Target, bacterial ribose 5-phosphate isomerase B: MRVALAADHAGVTLKELVKPVLDEMGVTYEDFGTHSMEAVDYPDFAARVARDVAGGRSDRGILVCGTAIGMAMAANKVRGIRAAPVGDLATARLSRSHNDANILALGARVTPTDLALAIVRAFLTTTFEGGRHERRVRKIAALEDGAALERPMSSSSAVSHTS

Starting binder, a nanobody (VHH): QVQLVESGGALVQPGGSLRLSCAASGFTFRPLKDSWYRQAPGKEREWVAAILVETGGTSYEDSVKGRFTISRDDARNTVYLQMNSLKPEDTAVYYCARIVLEDGFPEMYWGQGTQVTVSS

Computed backbone of the complex, before any changes:
């Protein structure tokens, strides 16, 4: 498993504490920044991670800002991304099992560190359930693809009449 | 009152070695993680190496693996970065950083930096 990781200035410190958890789990990662406390624009960093995940280079992304909300909003503008802003273990697991979320967003100012790290573990170890949830996830994807909806194969392959 | 002070930065030739030190004082909360960062002119600050206080586990950015070693001396409350096989690309201001846990939330503290210049 490979993880793309980023934070804005509010999330840098928590981002640096996520790394030991990934190392302990045997998960490889790439850190897309930021690396200082100087103010940055969170959408730039959300986009780096979201593009890496959408392009298939990373299996999951982890984004950290003050509340998680801005990172999730920005990442969700990238086609193919389902970013979940998560503040507790129940929604961490459900974001994976029901929503097939591929990016976790954490709020460094609103989620205590020990809980945030437990959320990372839960997010990276919970599997998607499929079934009825897969149909709903496809409807999320369809919202991105209004004009680009896939067509059925040609009807010329479809029909033979038998009595 | 909380203070991190780097030292050991110098001008060295390519292939040379340096040891950076970071003396910590005034901390009342136990440290979780000590790190070194660097910043070249006109570039973003980048992570270089880290050491976990509880376990001693270390990690390195790919471009410095095998050349740099981070360590701690708990008795002196000091963090070191041994830099070997230095390259011109290693030229930067090097910063020490420490993460502590305050009231359930992480706080990161920085030193003022020490200049490392690698040139012939």
């Amino acid at each position: 498993m490979r993880v793309a990781l980023a934070a804005d200035h509010a999330g840098v410190t928590l981002k640096e504490l996520v790394k030991p958890v990934l190392d302990e789990m045997g998960v490889t990662y790439e850190d897309f920044g930021t690396h200082s406390m100087e103010a940055v624009d969170y959408p730039d960093f959300a986009a780096r991670v979201a593009r890496d995940v959408a392009g298939g280079r990373s299996d999951r992304g982890i984004l950290v800002c003050g509340t998680a909300i801005g990172m999730a909003m920005a990442a969700n503008k990238v086609r193919g991304i389902r970013a979940a802003p998560v503040g507790d273990l129940a929604t961490a697991r459900l974001s994976r099992s029901h929503n097939d979320a591929n990016i976790l967003a954490l709020g460094a100012r609103v989620t205590p560190t020990d809980l945030a790290l437990a959320i990372v573990r839960a997010f990276l170890t919970t599997t998607f359930e499929g079934g009825r949830h897969e149909r709903r996830v496809r409807k999320i994807a369809a919202l991105e693809d209004g004009a680009a909806l896939e067509r059925p194969m040609s009807s010329s392959s479809a029909v033979s009449h038998t009595s | 009152q909380v203070q991190l002070v780097e030292s050991g930065g110098a001008l060295v030739q390519p292939g040379g070695s340096l040891r950076l030190s970071c003396a910590a004082s005034g901390f009342t909360f136990r440290p979780l993680k000590d790190s070194w960062y660097r910043q070249a002119p006109g570039k973003e600050r980048e992570w270089v190496a880290a050491i976990l206080v509880e376990t001693g586990g270390t990690s390195y950015e790919d471009s410095v693996k095998g050349r740099f070693t981070i360590s701690r001396d708990d008795a002196r409350n000091t963090v070191y970065l041994q830099m070997n096989s230095l390259k011109p690309e290693d030229t930067a201001v090097y910063y020490c950083a420490r993460i502590v846990l305050e009231d359930g939330f992480p706080e990161m503290y920085w030193g003022q930096g020490t200049q490392v210049t690698v040139s012939s």

The site centres on a helical stretch of the target carrying V12, T13, E16, L17, K19, P20 and D23. Around it lie Y29 on a strand, a loop with H35, S36 and M37, and a loop from A108 to P112 that leads into helical T113 and D114. Residues are numbered sequentially along each chain, not by an antibody scheme. Every structure and outcome here is computed rather than measured.

Each round mutates the template, the best design so far. At first this is the starting nanobody, which the model cannot place reliably on the target.

## Round 1: K33R

Q: Binder K33 lies in CDR1, with no dependable contacts. What does K33R do, keeping the positive charge but spreading it over a broader group?

A: It is predicted to weaken binding. The pose stays uncertain, so contacts cannot say why.

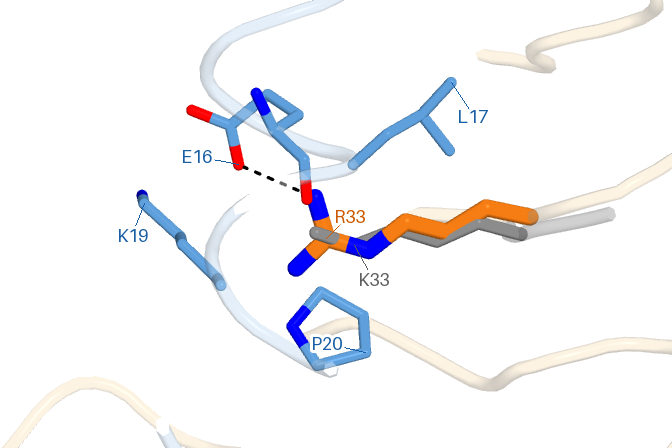
K33R with target E16, L17, K19 and P20, showing the old side chain in gray, the new in orange and the target's residues in blue. Dashes in these pictures mark polar contacts in a single prediction; the description keeps to bonds found in a majority of the models.

## Round 2: L52D

Q: Binder L52, in CDR2, likewise has no established partner. How does L52D fare, trading a hydrophobic side chain for a short acid?

A: It comes out behind in the prediction, still without a settled pose. Burying a charge is generally costly, but whether that happens here is unknown.

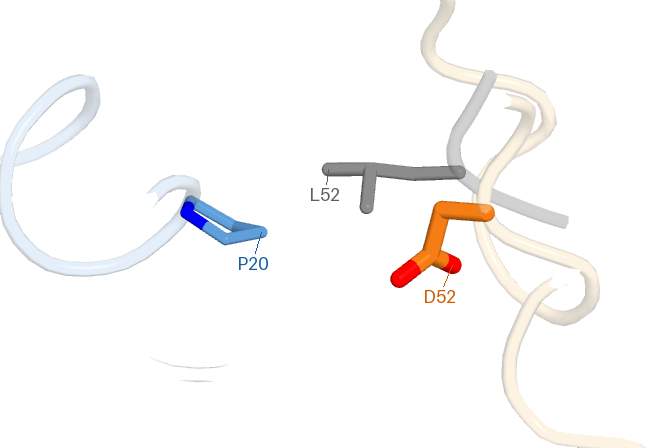
L52D beside target P20.

## Round 3: I99W/L101D/P106S

Q: I99W/L101D/P106S adds a large ring and an acid to CDR3 and removes a proline, all where contacts are undefined. What follows?

A: The variant is less likely to bind, by the model. Its placement is unreliable, and no single mutation can be blamed.

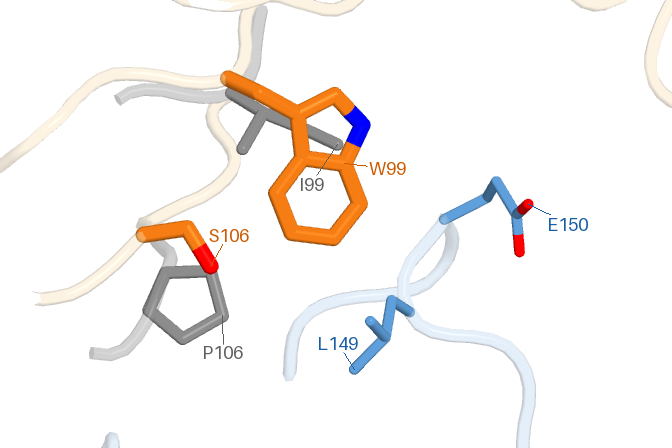
I99W and P106S with target L149 and E150, the old binder laid onto the new pose.

## Round 4: G104T/F105W/P106H

Q: In the same unplaced loop, G104T/F105W/P106H replaces a flexible glycine, enlarges an aromatic ring and swaps proline for histidine. How does the prediction respond?

A: Predicted binding weakens, and no trustworthy pose emerges to explain it.

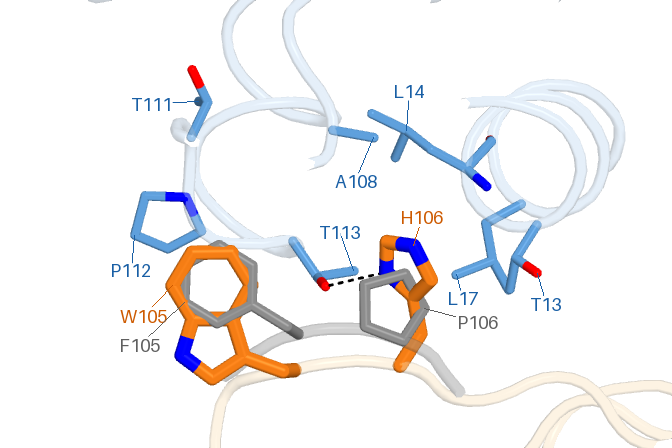
F105W and P106H among target T13, L17, A108 and T111 to T113.

## Round 5: L32F/F105Q/P106V

Q: L32F/F105Q/P106V adds an aromatic ring to CDR1, removes one from CDR3 and turns the proline into valine. The old residues have no known partners. What is the result?

A: This design is predicted to bind more weakly. With its position in doubt, the cause stays open.

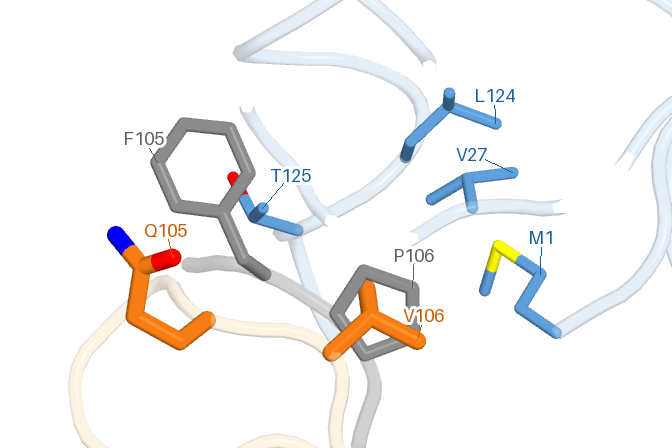
P106V and F105Q with target M1, V27, L124 and T125, the old binder laid onto the new pose.

## Round 6: K33H

Q: K33H exchanges the CDR1 lysine, its contacts still undefined, for a shorter and mostly neutral ring. Does that matter?

A: The variant falls behind in the prediction, again with no usable pose. The starting design remains the template.

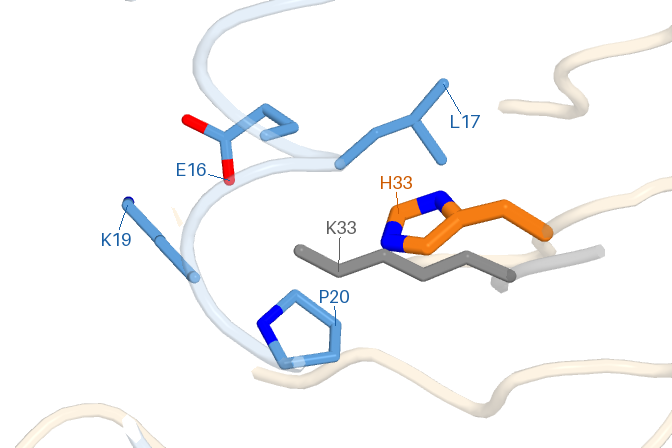
K33H near target E16, L17, K19 and P20.

## Round 7: E102R

Q: Binder E102 sits in CDR3, with no contact that can be assigned. What happens when E102R reverses its charge?

A: The mutation is predicted to strengthen binding and joins the template. R102 keeps no consistent contact with the target, so direct interactions do not explain the gain. A change in overall charge or loop shape may be responsible.

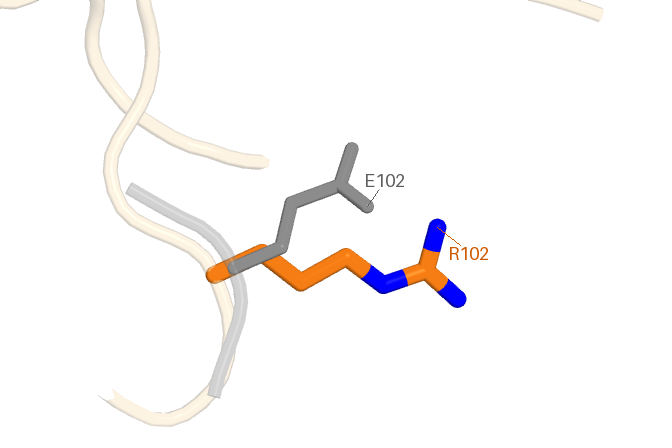
E102R, with no target residue near enough to draw.

## Round 8: E107Q

Q: In the new template, CDR3 residue E107 just grazes target T13. What does E107Q achieve by removing its charge at much the same size?

A: The prediction is essentially unchanged, and E107 stays. Q107 grazes T13 too, suggesting that the negative charge matters little at this edge of the interface.

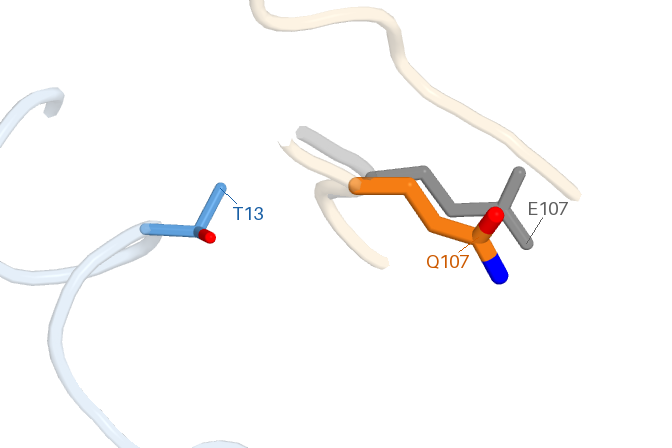
E107Q beside target T13.

## Round 9: K33L/E54D/P106A

Q: Binder K33 forms a salt bridge with target E16 and a hydrogen bond to its backbone. E54 in CDR2 has no lasting partner, and P106 in CDR3 rests against target T13 and L17. How does K33L/E54D/P106A fare?

A: The modelled interface improves greatly, and all three mutations are carried forward. L33 now lies against target L17, while D54 stays unengaged. A106 contacts target T113 and hydrogen-bonds to it through its backbone, as binder G104 loses its own bond to T113.

Leucine suits a hydrophobic partner like L17, and alanine has the backbone NH that proline lacks. Either could help offset the lost salt bridge, but the mutations arrive together, so none can be given the credit.

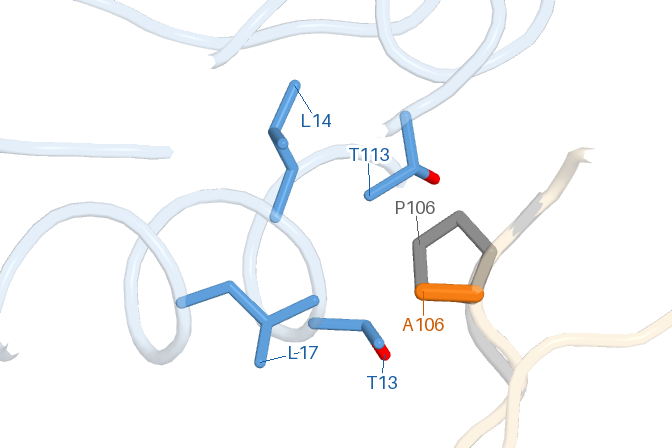
P106A among target T13, L14, L17 and T113.

## Round 10: L52V

Q: Binder L52 leans on target P20. What comes of L52V, which shortens the side chain but keeps it hydrophobic?

A: It comes out ahead in the prediction and becomes the template. V52 still meets P20, while binder Y37 gains contact with target H35, and binder M108 with target V12. The smaller residue may let the nanobody settle closer elsewhere.

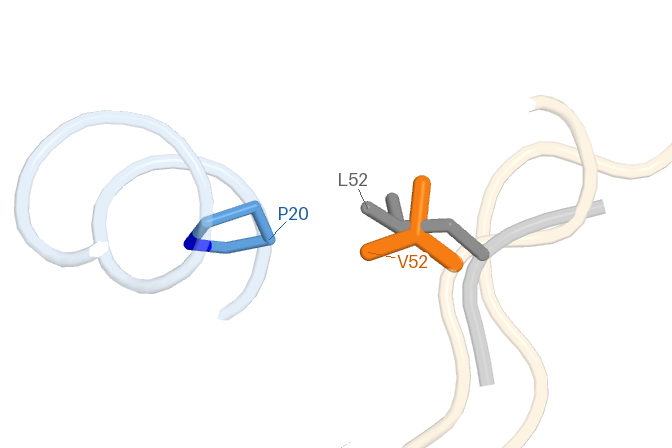
L52V beside target P20.

## Round 11: L32M

Q: In CDR1, L32 sits against target L17. How does the unbranched, more flexible side chain of L32M compare?

A: The two are about level in the prediction, so L32 is kept. M32 also meets L17, and binder M108 picks up target M37 without evident benefit. Either aliphatic side chain seems able to cover this spot.

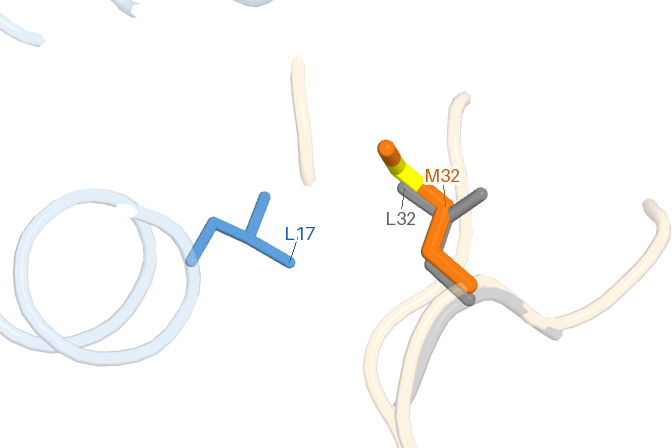
L32M beside target L17.

## Round 12: I99F/F105H/E107H

Q: In CDR3, I99 contacts target T13 and L17, F105 lies along target V110, T111 and P112, and E107 brushes T13. What does I99F/F105H/E107H do?

A: The modelled interface deteriorates. F99 adds target E16 to its contacts and H107 still brushes T13, but H105 only skims target A108 to T113. Binder L33 trades target E16 for P20. In the framework, Y37 and R45 lose target H35 and S36, while E44 and W47 reach target H35 and K19.

The smaller, more polar histidine may cover the target loop poorly, or F99 may shift the binder. This round cannot separate those effects.

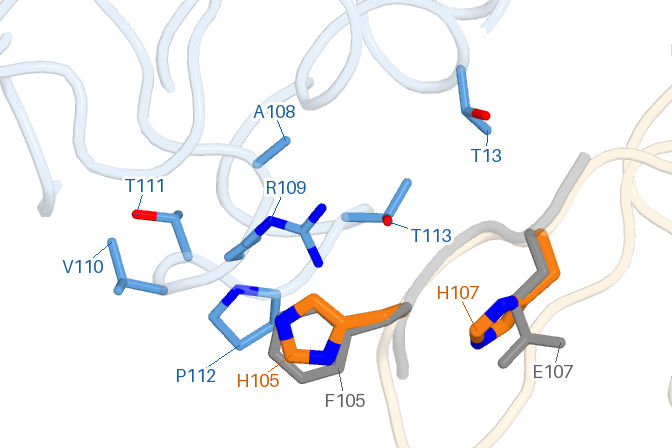
F105H and E107H with target T13 and A108 to T113.

## Round 13: A106D

Q: Binder A106 sits against target T113 and holds it by a backbone hydrogen bond. What if A106D puts an acid there?

A: The design is far less likely to bind, by the model, and can no longer be placed reliably. One inference is that the spot has too little room or water for a carboxylate.

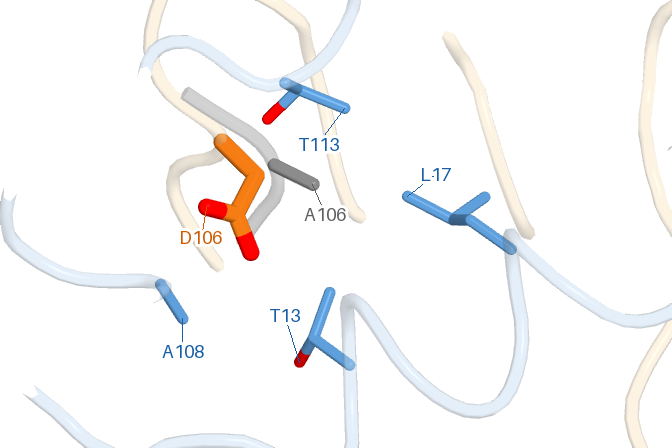
A106D with target T13, L17, A108 and T113.

## Round 14: S59Y

Q: S59 in CDR2 makes only glancing contact with target D23 and Y29. How does the longer, aromatic side chain of S59Y fare?

A: It is predicted to weaken binding sharply, even though Y59 lies against target P20 and D23. The added contact does not explain the loss, though the ring may disturb how the rest of the binder sits.

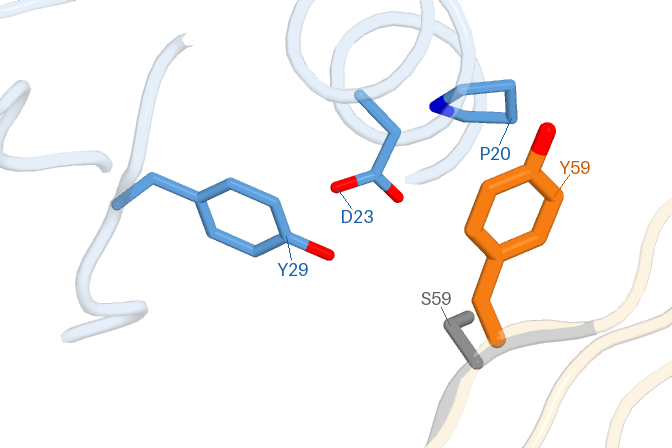
S59Y with target P20, D23 and Y29.

## Round 15: A106H

Q: A106H replaces the alanine at target T113 with a mostly uncharged ring. What does the model make of it?

A: The variant comes out far behind in the prediction, and its pose becomes uncertain. Since aspartate and histidine both do badly, size or polarity is a likelier cause than negative charge alone.

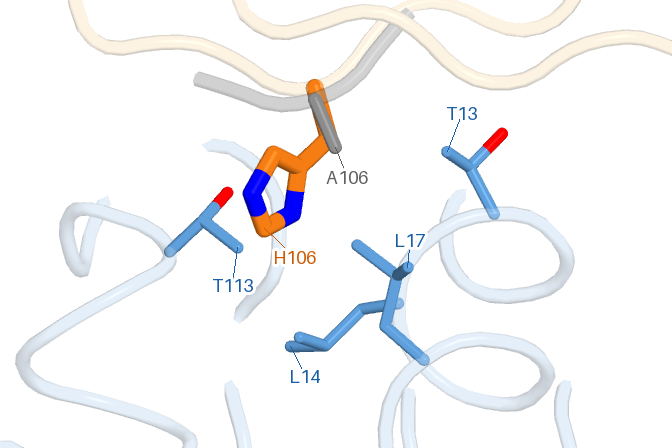
A106H with target T13, L14, L17 and T113, the variant laid onto the earlier design's pose.

## Round 16: L32F

Q: Binder L32 still contacts target L17. What is the effect of L32F, this time made alone?

A: The nanobody is predicted to bind much more weakly. F32 still meets L17, so no lost contact accounts for it. As methionine is tolerated, the rigid, broad ring probably fits badly where an aliphatic chain can adapt.

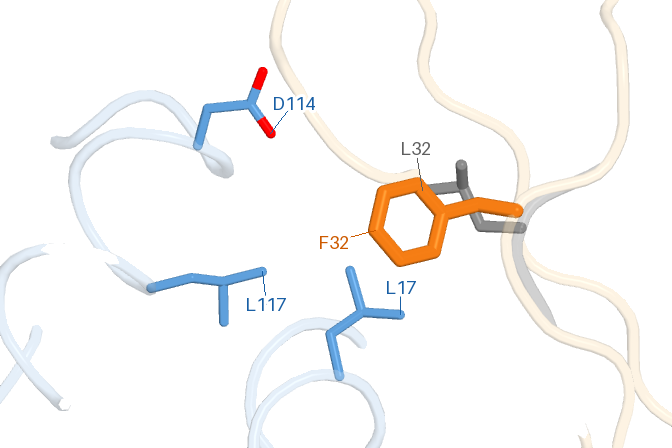
L32F with target L17, D114 and L117.

## Round 17: S59F

Q: S59F gives the serine that skirts target D23 and Y29 a ring without tyrosine's hydroxyl. Where does it land?

A: It lands behind the template in the prediction, by a smaller margin than S59Y. F59 also rests on target P20 and D23. Aromatic bulk seems to be the shared problem, and the hydroxyl may add to it.

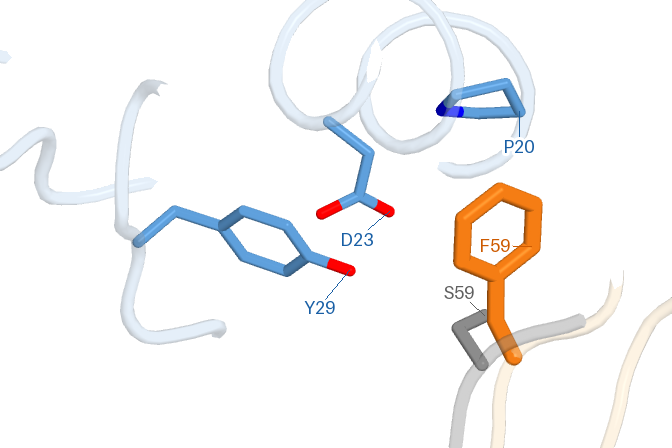
S59F with target P20, D23 and Y29.

## Round 18: I99T

Q: Binder I99 spans target T13 and L17. What happens with I99T, which keeps the branching but is smaller and polar?

A: The modelled interface deteriorates badly. T99 keeps L17 but loses T13, while binder M108 gains target M37. Threonine probably covers too little of the helix and brings a hydroxyl into hydrophobic surroundings.

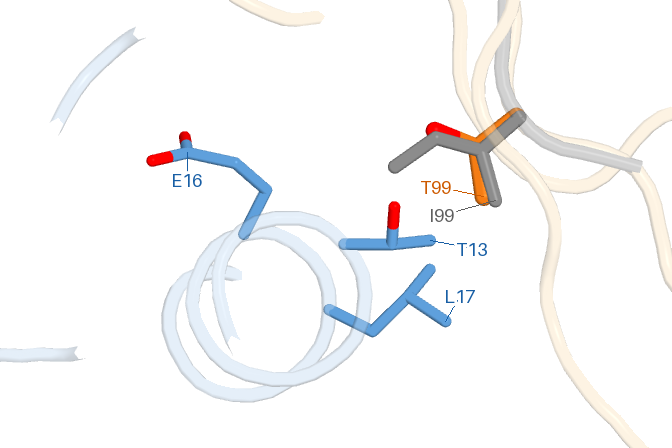
I99T with target T13, E16 and L17.

## The final design

The best design is the template from round 10, carrying K33L/L52V/E54D/E102R/P106A. It is predicted to bind far more tightly than the start, and the model is confident of its interface.

Final sequence: QVQLVESGGALVQPGGSLRLSCAASGFTFRPLLDSWYRQAPGKEREWVAAIVVDTGGTSYEDSVKGRFTISRDDARNTVYLQMNSLKPEDTAVYYCARIVLRDGFAEMYWGQGTQVTVSS

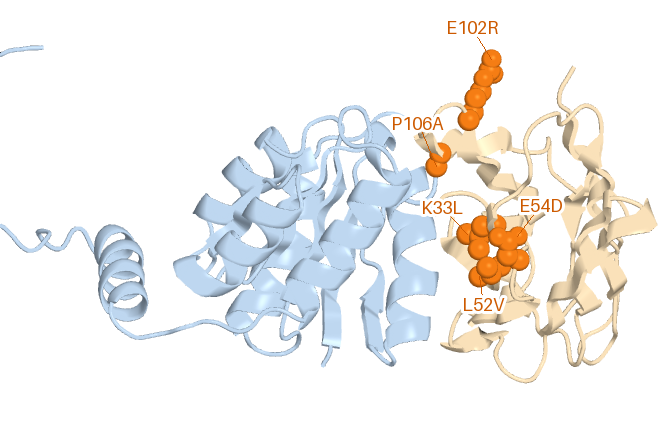
The final complex, with the target pale blue, the binder pale orange and side chains that differ from the start as orange spheres.

## What this target wants

The predictions favor aliphatic side chains along the target helix. Binder L32, L33 and I99 gather around target L17, V52 meets P20, and M108 covers V12, T13 and E16. Fit matters as well as hydrophobicity: position 32 accepts leucine or methionine, 52 prefers valine to leucine, and 99 strongly prefers isoleucine to threonine.

Beside the helix, the favored CDR3 lays F105 along target V110 to P112 and brings L101 and a small A106 against T113. In the final model, the backbones of both G104 and A106 hydrogen-bond to T113. The framework contributes too: Y37 hydrogen-bonds to target E16 and touches H35, R45 meets S36, and W110 meets M37. Arginine is favored over glutamate at binder position 102, despite having no steady partner.

The predictions argue against aromatic rings at binder positions 32 and 59, larger polar residues at 106 and a small polar residue at 99. As position 59 suggests, touching more of this target does not by itself make a better modelled interface.